Nanobody variants against glutamate racemase

The target was bacterial glutamate racemase: MKDPKAPIGVFDSGVGGLTVLKALRRLLPREEFLYFGDTARVPYGGKPLAMVRRFAWEIAGFLLRQGVKAIVVACNTASSAALPDLAEDLSVPVFGVVEPAARAARGFRKVGLIGTQATVESGAYPRYVDLAWAKACPLFVPLVEEGLWDDPVALLVARHYLEDAPKDLEALILGCTHYPFLKGAIGAVLPGVALLDSAELTAQEVARALEAEGLLNPEGRGRTFHLVTGDPEAYRALAERLGERVEAVRRVSLEEL

The starting nanobody, numbered sequentially along its chain, was: AVQLQASGGGFVQPGGSLRLSCAASGFTSNRGFMNWFRQAPGKEREFVSEIFLKVGDAYYADSVKGRFTISRDNSKNTVYLQMNSLRAEDTATYYCAKYVYDRERNGLVYYWGQGTQVTVSS

Predicted starting complex, target first:
Amino acid sequence: MKDPKAPIGVFDSGVGGLTVLKALRRLLPREEFLYFGDTARVPYGGKPLAMVRRFAWEIAGFLLRQGVKAIVVACNTASSAALPDLAEDLSVPVFGVVEPAARAARGFRKVGLIGTQATVESGAYPRYVDLAWAKACPLFVPLVEEGLWDDPVALLVARHYLEDAPKDLEALILGCTHYPFLKGAIGAVLPGVALLDSAELTAQEVARALEAEGLLNPEGRGRTFHLVTGDPEAYRALAERLGERVEAVRRVSLEEL
Amino acid sequence: AVQLQASGGGFVQPGGSLRLSCAASGFTSNRGFMNWFRQAPGKEREFVSEIFLKVGDAYYADSVKGRFTISRDNSKNTVYLQMNSLRAEDTATYYCAKYVYDRERNGLVYYWGQGTQVTVSS
């Protein structure tokens, strides 16, 4: 039974999924959200995919017990490991970040991907779209978390990673939830290339799908409750550096999962 | 009715081997995970191994890695735990479990089997 007034659950390994949350809140300003960051077990990119899949199922089960009407898997690694299987099992809609971006990319002939090493090597995106070029950009996440996306160092690092991109590239998938912060630097290095923001594209798919199912909440007040498995104050500090005002955050012990 | 039947426990000397089986009934698909846990007297139940039934990939607690192997036979709804190079510390009641979506509870839940005893002693 689906209740349009119930919150949307959003989860990520840490703070990267806040880019998806921000896009969702902009498109769906009345919706209520539960944002779950599995900060005690971050980073997911260094763990076997089998382990990350189990984490995704544990967190989804927890969010269902909180009464969510839909689940957004905002982590590229968790989306790659758990979808579509998780979506097929659950009675609520489940969305990931890979398929919406890949679907949008099909409108272009020459498509590239940037992401973490784990994302590039996972093969998740090639299932949906032919890639002309793929590049791991491991310095981008630290740059974003240090707040340096407008600093000249961001442009220098972007030039380093993107210098060997094909000259005829038409679109670039931003295959990590941190990378939308770097659109300025990336766009400066690759002018004229369409930057496919996986956070924005996921939010658009969620909005479209919930509207089609009659699950939008016209009476909501746009609140977000934050849940983390690690230190709530460390999470709040980092989230606020990334522009997310965290009014309420509570720790969830791993035993509760 | 959902049931998990664990078997294959017994007494074995250090360095020996045992193979545990867990047969599942009352489930309609190869969805979810099957697990082995163990509990020694006076200790908390601890994770041993897990297998994702659809794909068959597995992972293990560090304490058993390289010695234990989980496997599945989806046609029989059964998982196995091959335990080699057994040590006194492996003595415990071993439980199998299935972690799967339960539509009536609207959530992911464990279904637990009864334990089978493994005793490693000289």

All structures and outcomes here were computed, and none was measured in an experiment.

1. For the Phe33Glu design, we'd expect binding far weaker than that of the starting nanobody, our initial reference. Phe33, in the binder's CDR1 loop, had rested against the target's Arg53, Arg54 and Trp57. With glutamate there, the complex could not be modelled reliably. An acid might seem a natural partner for arginines, but this spot probably needed a broad ring to cover their stems and the tryptophan.

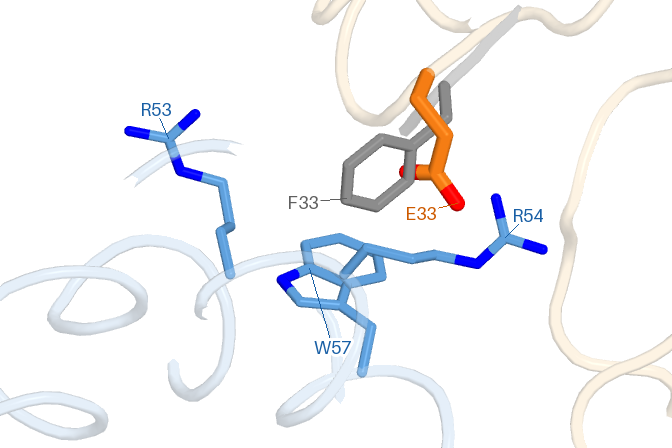
Phe33Glu, laid onto the earlier design's pose, with the old side chain in gray, the new one in orange and target residues Arg53, Arg54 and Trp57 in blue. Here and below, any dashes link polar atoms that lie close in one sampled model; the text follows the consensus of the predictions, so the two can differ.

2. The design combining Tyr59Val and Leu108His behaved as a poorer binder in the predictions. Tyr59 in CDR2 had touched the target's Ala50 and Met51, while Leu108 in CDR3 had lain against Trp57, Ala60 and Gly61 on a target helix. No dependable pose emerged. Valine may have been too short, or histidine too polar for that nonpolar patch.

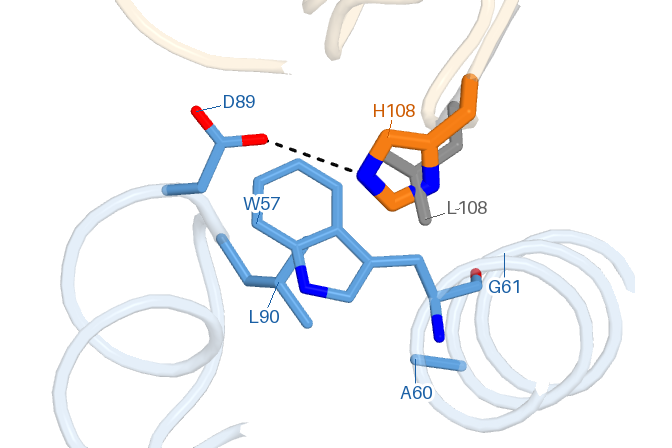
Leu108His beside target residues Trp57, Ala60, Gly61 and Leu90.

3. Next came Asn35Phe with Tyr101Lys, and the computed verdict was impaired binding. The binder's Asn35 had only grazed the target's Arg54, whereas Tyr101 in CDR3 had nestled against the target's Leu64, Leu90 and Ser91 and hydrogen-bonded to that serine. The new binding geometry was uncertain. Lysine plausibly made a poor substitute for a ring among leucines, though the bulk added at position 35 could also have hurt.

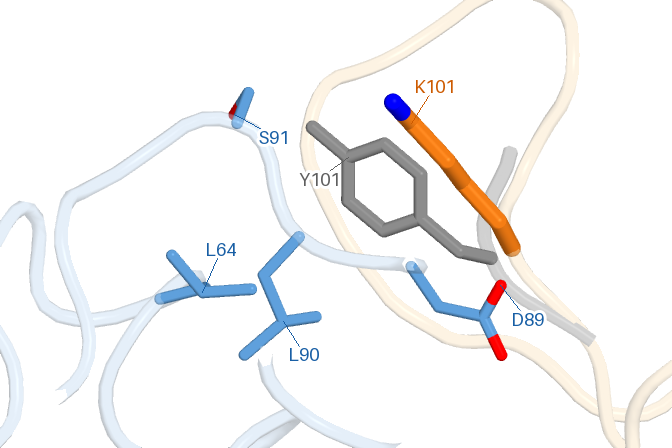
Tyr101Lys beside target residues Leu64, Asp89, Leu90 and Ser91.

4. As a variant of the starting nanobody, Thr28Pro was predicted to be a stronger binder, and it became the reference. Neither residue at this CDR1 position kept in contact with the target. Elsewhere, the binder's Arg31 lost its packing against the target's Asp89, and its Tyr99 drew away from the target's Trp57 and Glu58. The contacts did not explain the gain, although proline may have stiffened the loop in a useful shape.

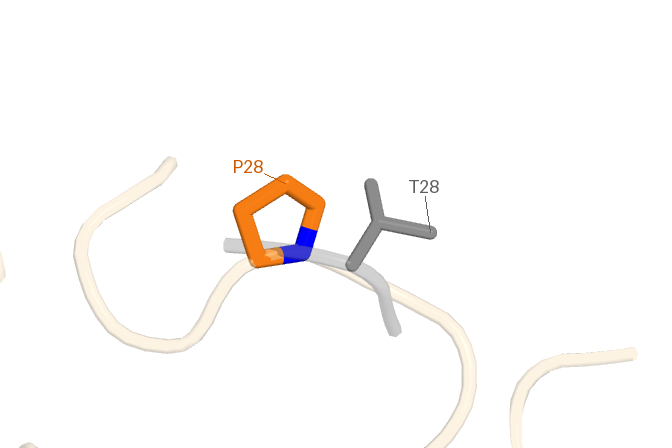
Thr28Pro, with no target residue near enough to be drawn.

5. When Arg31Lys and Gly107Asp were applied to the reference, predicted binding went up sharply, and both were carried forward. Lys31 kept the salt bridge that arginine had made with the target's Asp89 and also packed against it. In CDR3, Gly107 had made no lasting contact, but Asp107 leaned on the target's Arg65 and formed a salt bridge with it. The binder's Tyr99 also regained contact with the target's Glu58. The new charge pair was an appealing explanation, but neither mutation was tested alone.

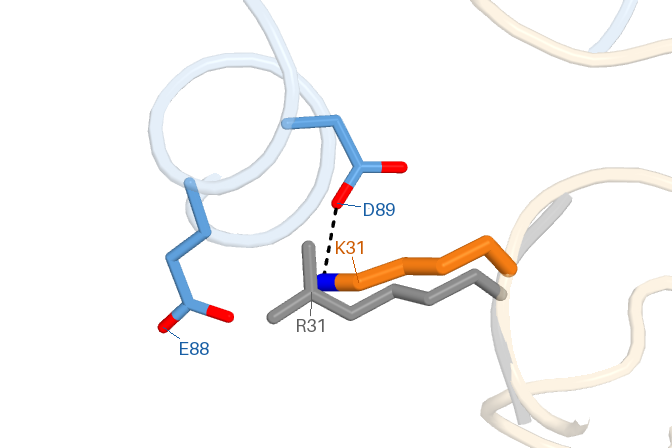
Arg31Lys beside target residues Glu88 and Asp89.

6. What Ser29Ala and Leu108Ile did, basically, was boost predicted binding, making this design the reference. Position 29 in CDR1 did not engage the target before or after. Leu108 had been touching the target's Trp57 and Gly61, and isoleucine kept those contacts while also reaching Ala60 and Leu90. Branching closer to the backbone may have fitted this nonpolar surface more snugly, though an indirect contribution from Ala29 remained possible.

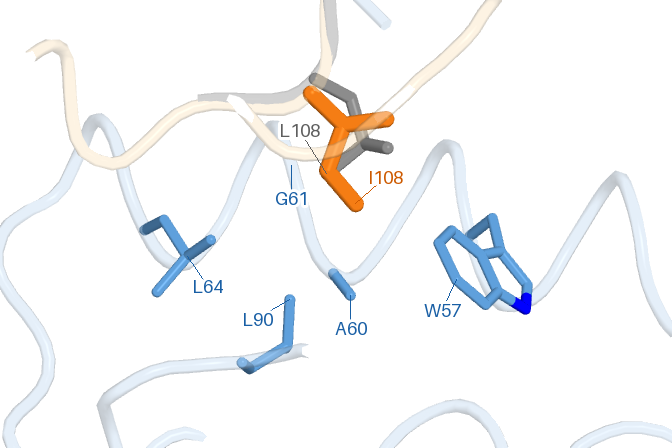
Leu108Ile among target residues Trp57, Ala60, Gly61, Leu64 and Leu90.

7. For the design with Phe33Asn and Tyr59Asp, expected binding was much weaker than the reference's. Asn33 gave up the ring's contacts with the target's Arg53, Arg54 and Trp57, and Asp59 no longer held the target's Met51. The binder's Phe52 and Tyr99 also lost their packing on the target's Asp85 and Glu58, respectively. As with Phe33Glu, smaller polar side chains seemed unable to replace aromatic surface.

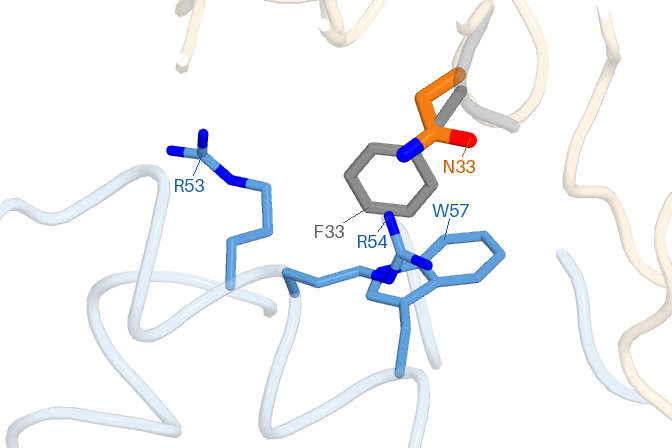
Phe33Asn beside target residues Arg53, Arg54 and Trp57.

8. The Glu50Asp and Asp107Trp design behaved as a compromised binder when modelled. In CDR2, the shorter Asp50 kept the salt bridge to the target's Arg54 but stopped packing against it. Trp107 did the reverse at the target's Arg65, keeping the packing and losing the charge pair. New hydrogen bonds ran from the binder's Asn35 to Arg54 and from its Arg103 to the backbone of the target's Asp89, and Ile108 reached the target's Leu64. These additions apparently did not make up for what was lost.

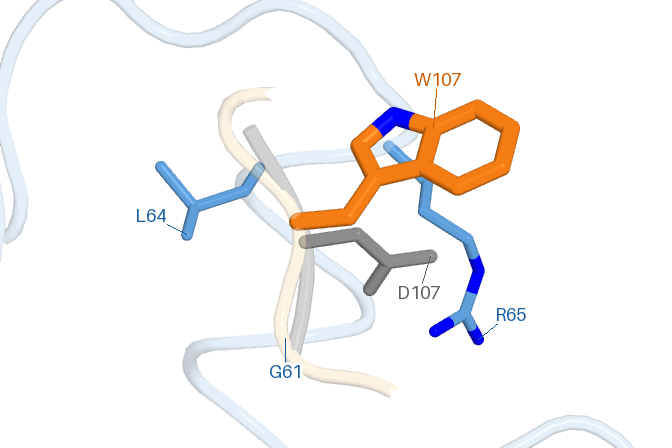
Asp107Trp beside target residues Gly61, Leu64 and Arg65.

9. For Phe52Met with Lys54Ala, both in CDR2, the predicted verdict was weaker binding. Met52 still touched the target's Arg53 and Asp85 but missed Trp57. Ala54 lost the lysine's packing on Asp85 and its salt bridges to the target's Asp85 and Glu88. Salt bridges also vanished between the binder's Lys31, Glu50 and Asp57 and the target's Asp89, Arg54 and Arg53, respectively. Meanwhile, framework residues Phe37 and Phe47 met the target's Arg54, with Phe47 also touching its Ala50, which suggested that the nanobody had shifted at the expense of its charge pairing.

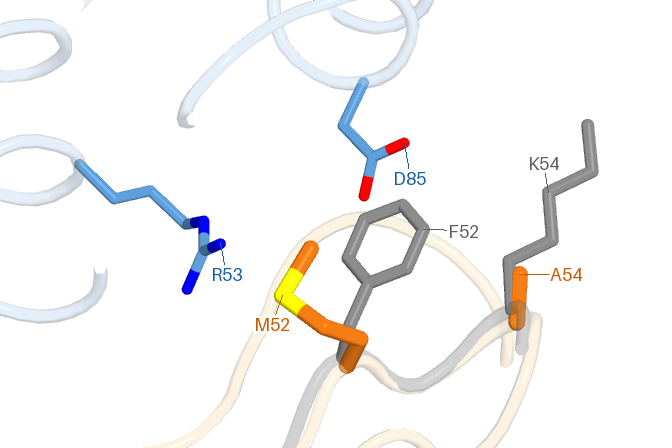
Phe52Met and Lys54Ala near target residues Arg53 and Asp85, with the old binder laid onto the new pose.

10. As a variant of the reference, Asn35Trp with Tyr99Glu was computed to be a far weaker binder. Tyr99 in CDR3 had lain against the target's Arg54 and Glu58, and Asn35 had just brushed that arginine. The design could not be placed on the target with confidence. Glu99 might have been repelled by Glu58, and tryptophan might have crowded position 35, as phenylalanine may have done earlier.

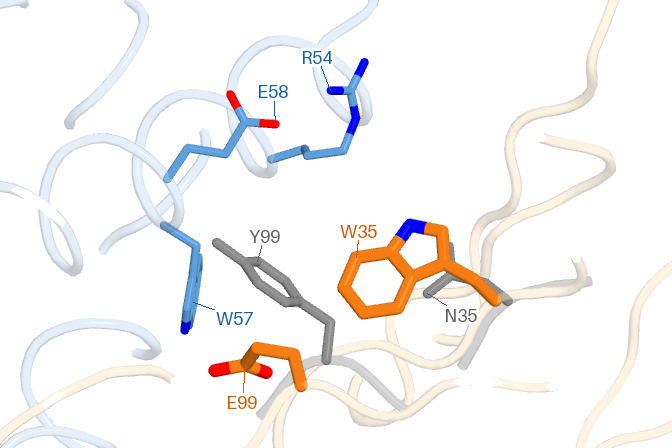
Tyr99Glu and Asn35Trp beside target residues Arg54, Trp57 and Glu58.

11. When Leu53Pro and Tyr99Phe were applied, predicted binding stayed roughly flat, and the reference was unchanged. Neither leucine nor proline at binder position 53 made a persistent contact. Phe99 sat against the target's Arg54 and Glu58 just as tyrosine had, suggesting that the ring did the work there and the hydroxyl added little.

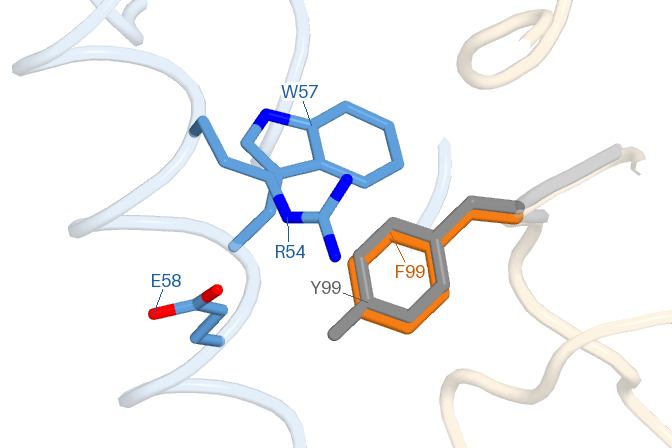
Tyr99Phe beside target residues Arg54, Trp57 and Glu58.

12. What Asp107Ala and Ile108His did was greatly reduce modelled binding. Ala107 still touched the target's Arg65 but could not form a salt bridge. His108 packed against the target's Trp57 and Gly61 and hydrogen-bonded to their backbone, yet lost Ala60 and Leu90. The binder's Tyr101 also lost its hydrogen bond to the backbone of the target's Ser91. The new polar contacts seemed a poor trade for a charge pair and a close hydrophobic fit.

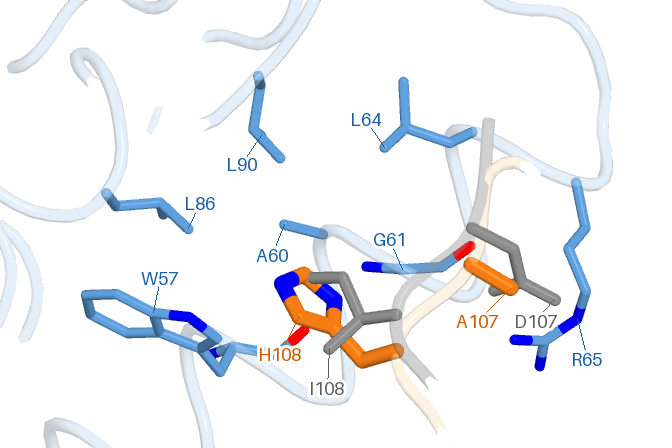
Ile108His and Asp107Ala among target residues Trp57, Ala60, Gly61, Arg65 and Leu90.

13. For Tyr59Phe with Ile108Glu, we'd expect binding to fall far below the reference's. Tyr59 had touched the target's Met51, and Ile108 had covered its Trp57, Ala60, Gly61 and Leu90. No trustworthy pose was available for comparison. Burying a charge in that nonpolar patch looked costlier than removing a hydroxyl at position 59, but the effects were not separated.

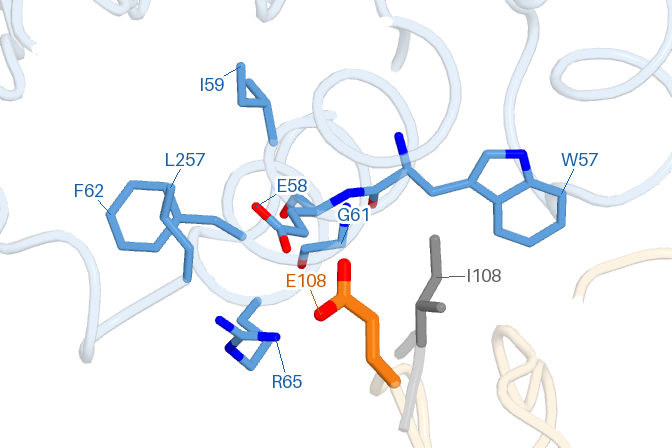
Ile108Glu near target residues Trp57, Glu58, Gly61 and Arg65.

14. The design pairing Glu50Tyr and Lys54His behaved as a severely weakened binder in the predictions. The binder's Glu50 had packed against and formed a salt bridge with the target's Arg54, while its Lys54 had paired with the target's Asp85 and Glu88. The new arrangement could not be resolved with confidence. Neutral tyrosine and a shorter, mostly uncharged histidine presumably could not sustain those pairings.

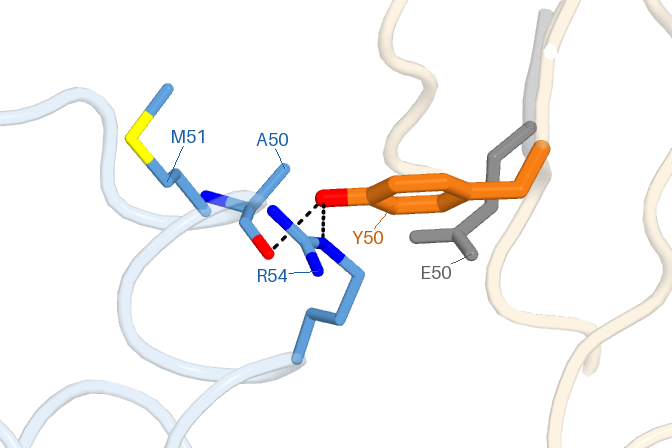
Glu50Tyr beside target residues Ala50, Met51 and Arg54.

The best overall was design 6, which carried Thr28Pro, Ser29Ala, Arg31Lys, Gly107Asp and Leu108Ile. It had a confidently modelled interface and was predicted to bind far better than the starting nanobody.

Its sequence was: AVQLQASGGGFVQPGGSLRLSCAASGFPANKGFMNWFRQAPGKEREFVSEIFLKVGDAYYADSVKGRFTISRDNSKNTVYLQMNSLRAEDTATYYCAKYVYDRERNDIVYYWGQGTQVTVSS

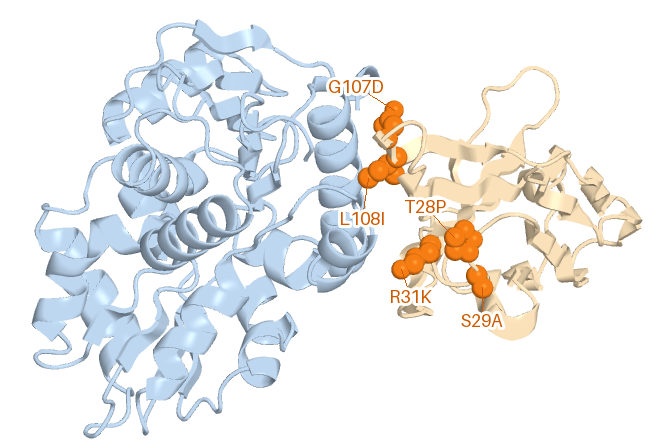
The final complex, with the target in pale blue, the binder in pale orange and the side chains that differ from the start as orange spheres.

For this largely helical site, the predictions favored nonpolar cover around the target's Trp57. The binder supplied it with aromatic rings at positions 33 and 52 and an aliphatic side chain at 108, isoleucine in the best design. Further rings extended the interface: Tyr59 on the target's Met51, tyrosine or phenylalanine at 99 on its Arg54 and Glu58, and Tyr101 on its Leu64 and Leu90. The binder's Tyr101 and Asn106 hydrogen-bonded to the target's Ser91, and Tyr110 did so to its Arg54.

Around that core, the predictions favored matched charges. The binder's acidic Glu50, Asp57 and Asp107 faced the target's Arg54, Arg53 and Arg65, while its Lys31 faced Asp89 and its Lys54 faced Asp85 and Glu88. Proline at binder position 28 helped without a direct contact. The designs that fared worse put polar or charged residues at 33 or 108, gave up interface rings, shortened or neutralized salt-bridge partners, or added bulk at 35. Those are the changes to avoid, bearing in mind that among them only Phe33Glu was tested on its own.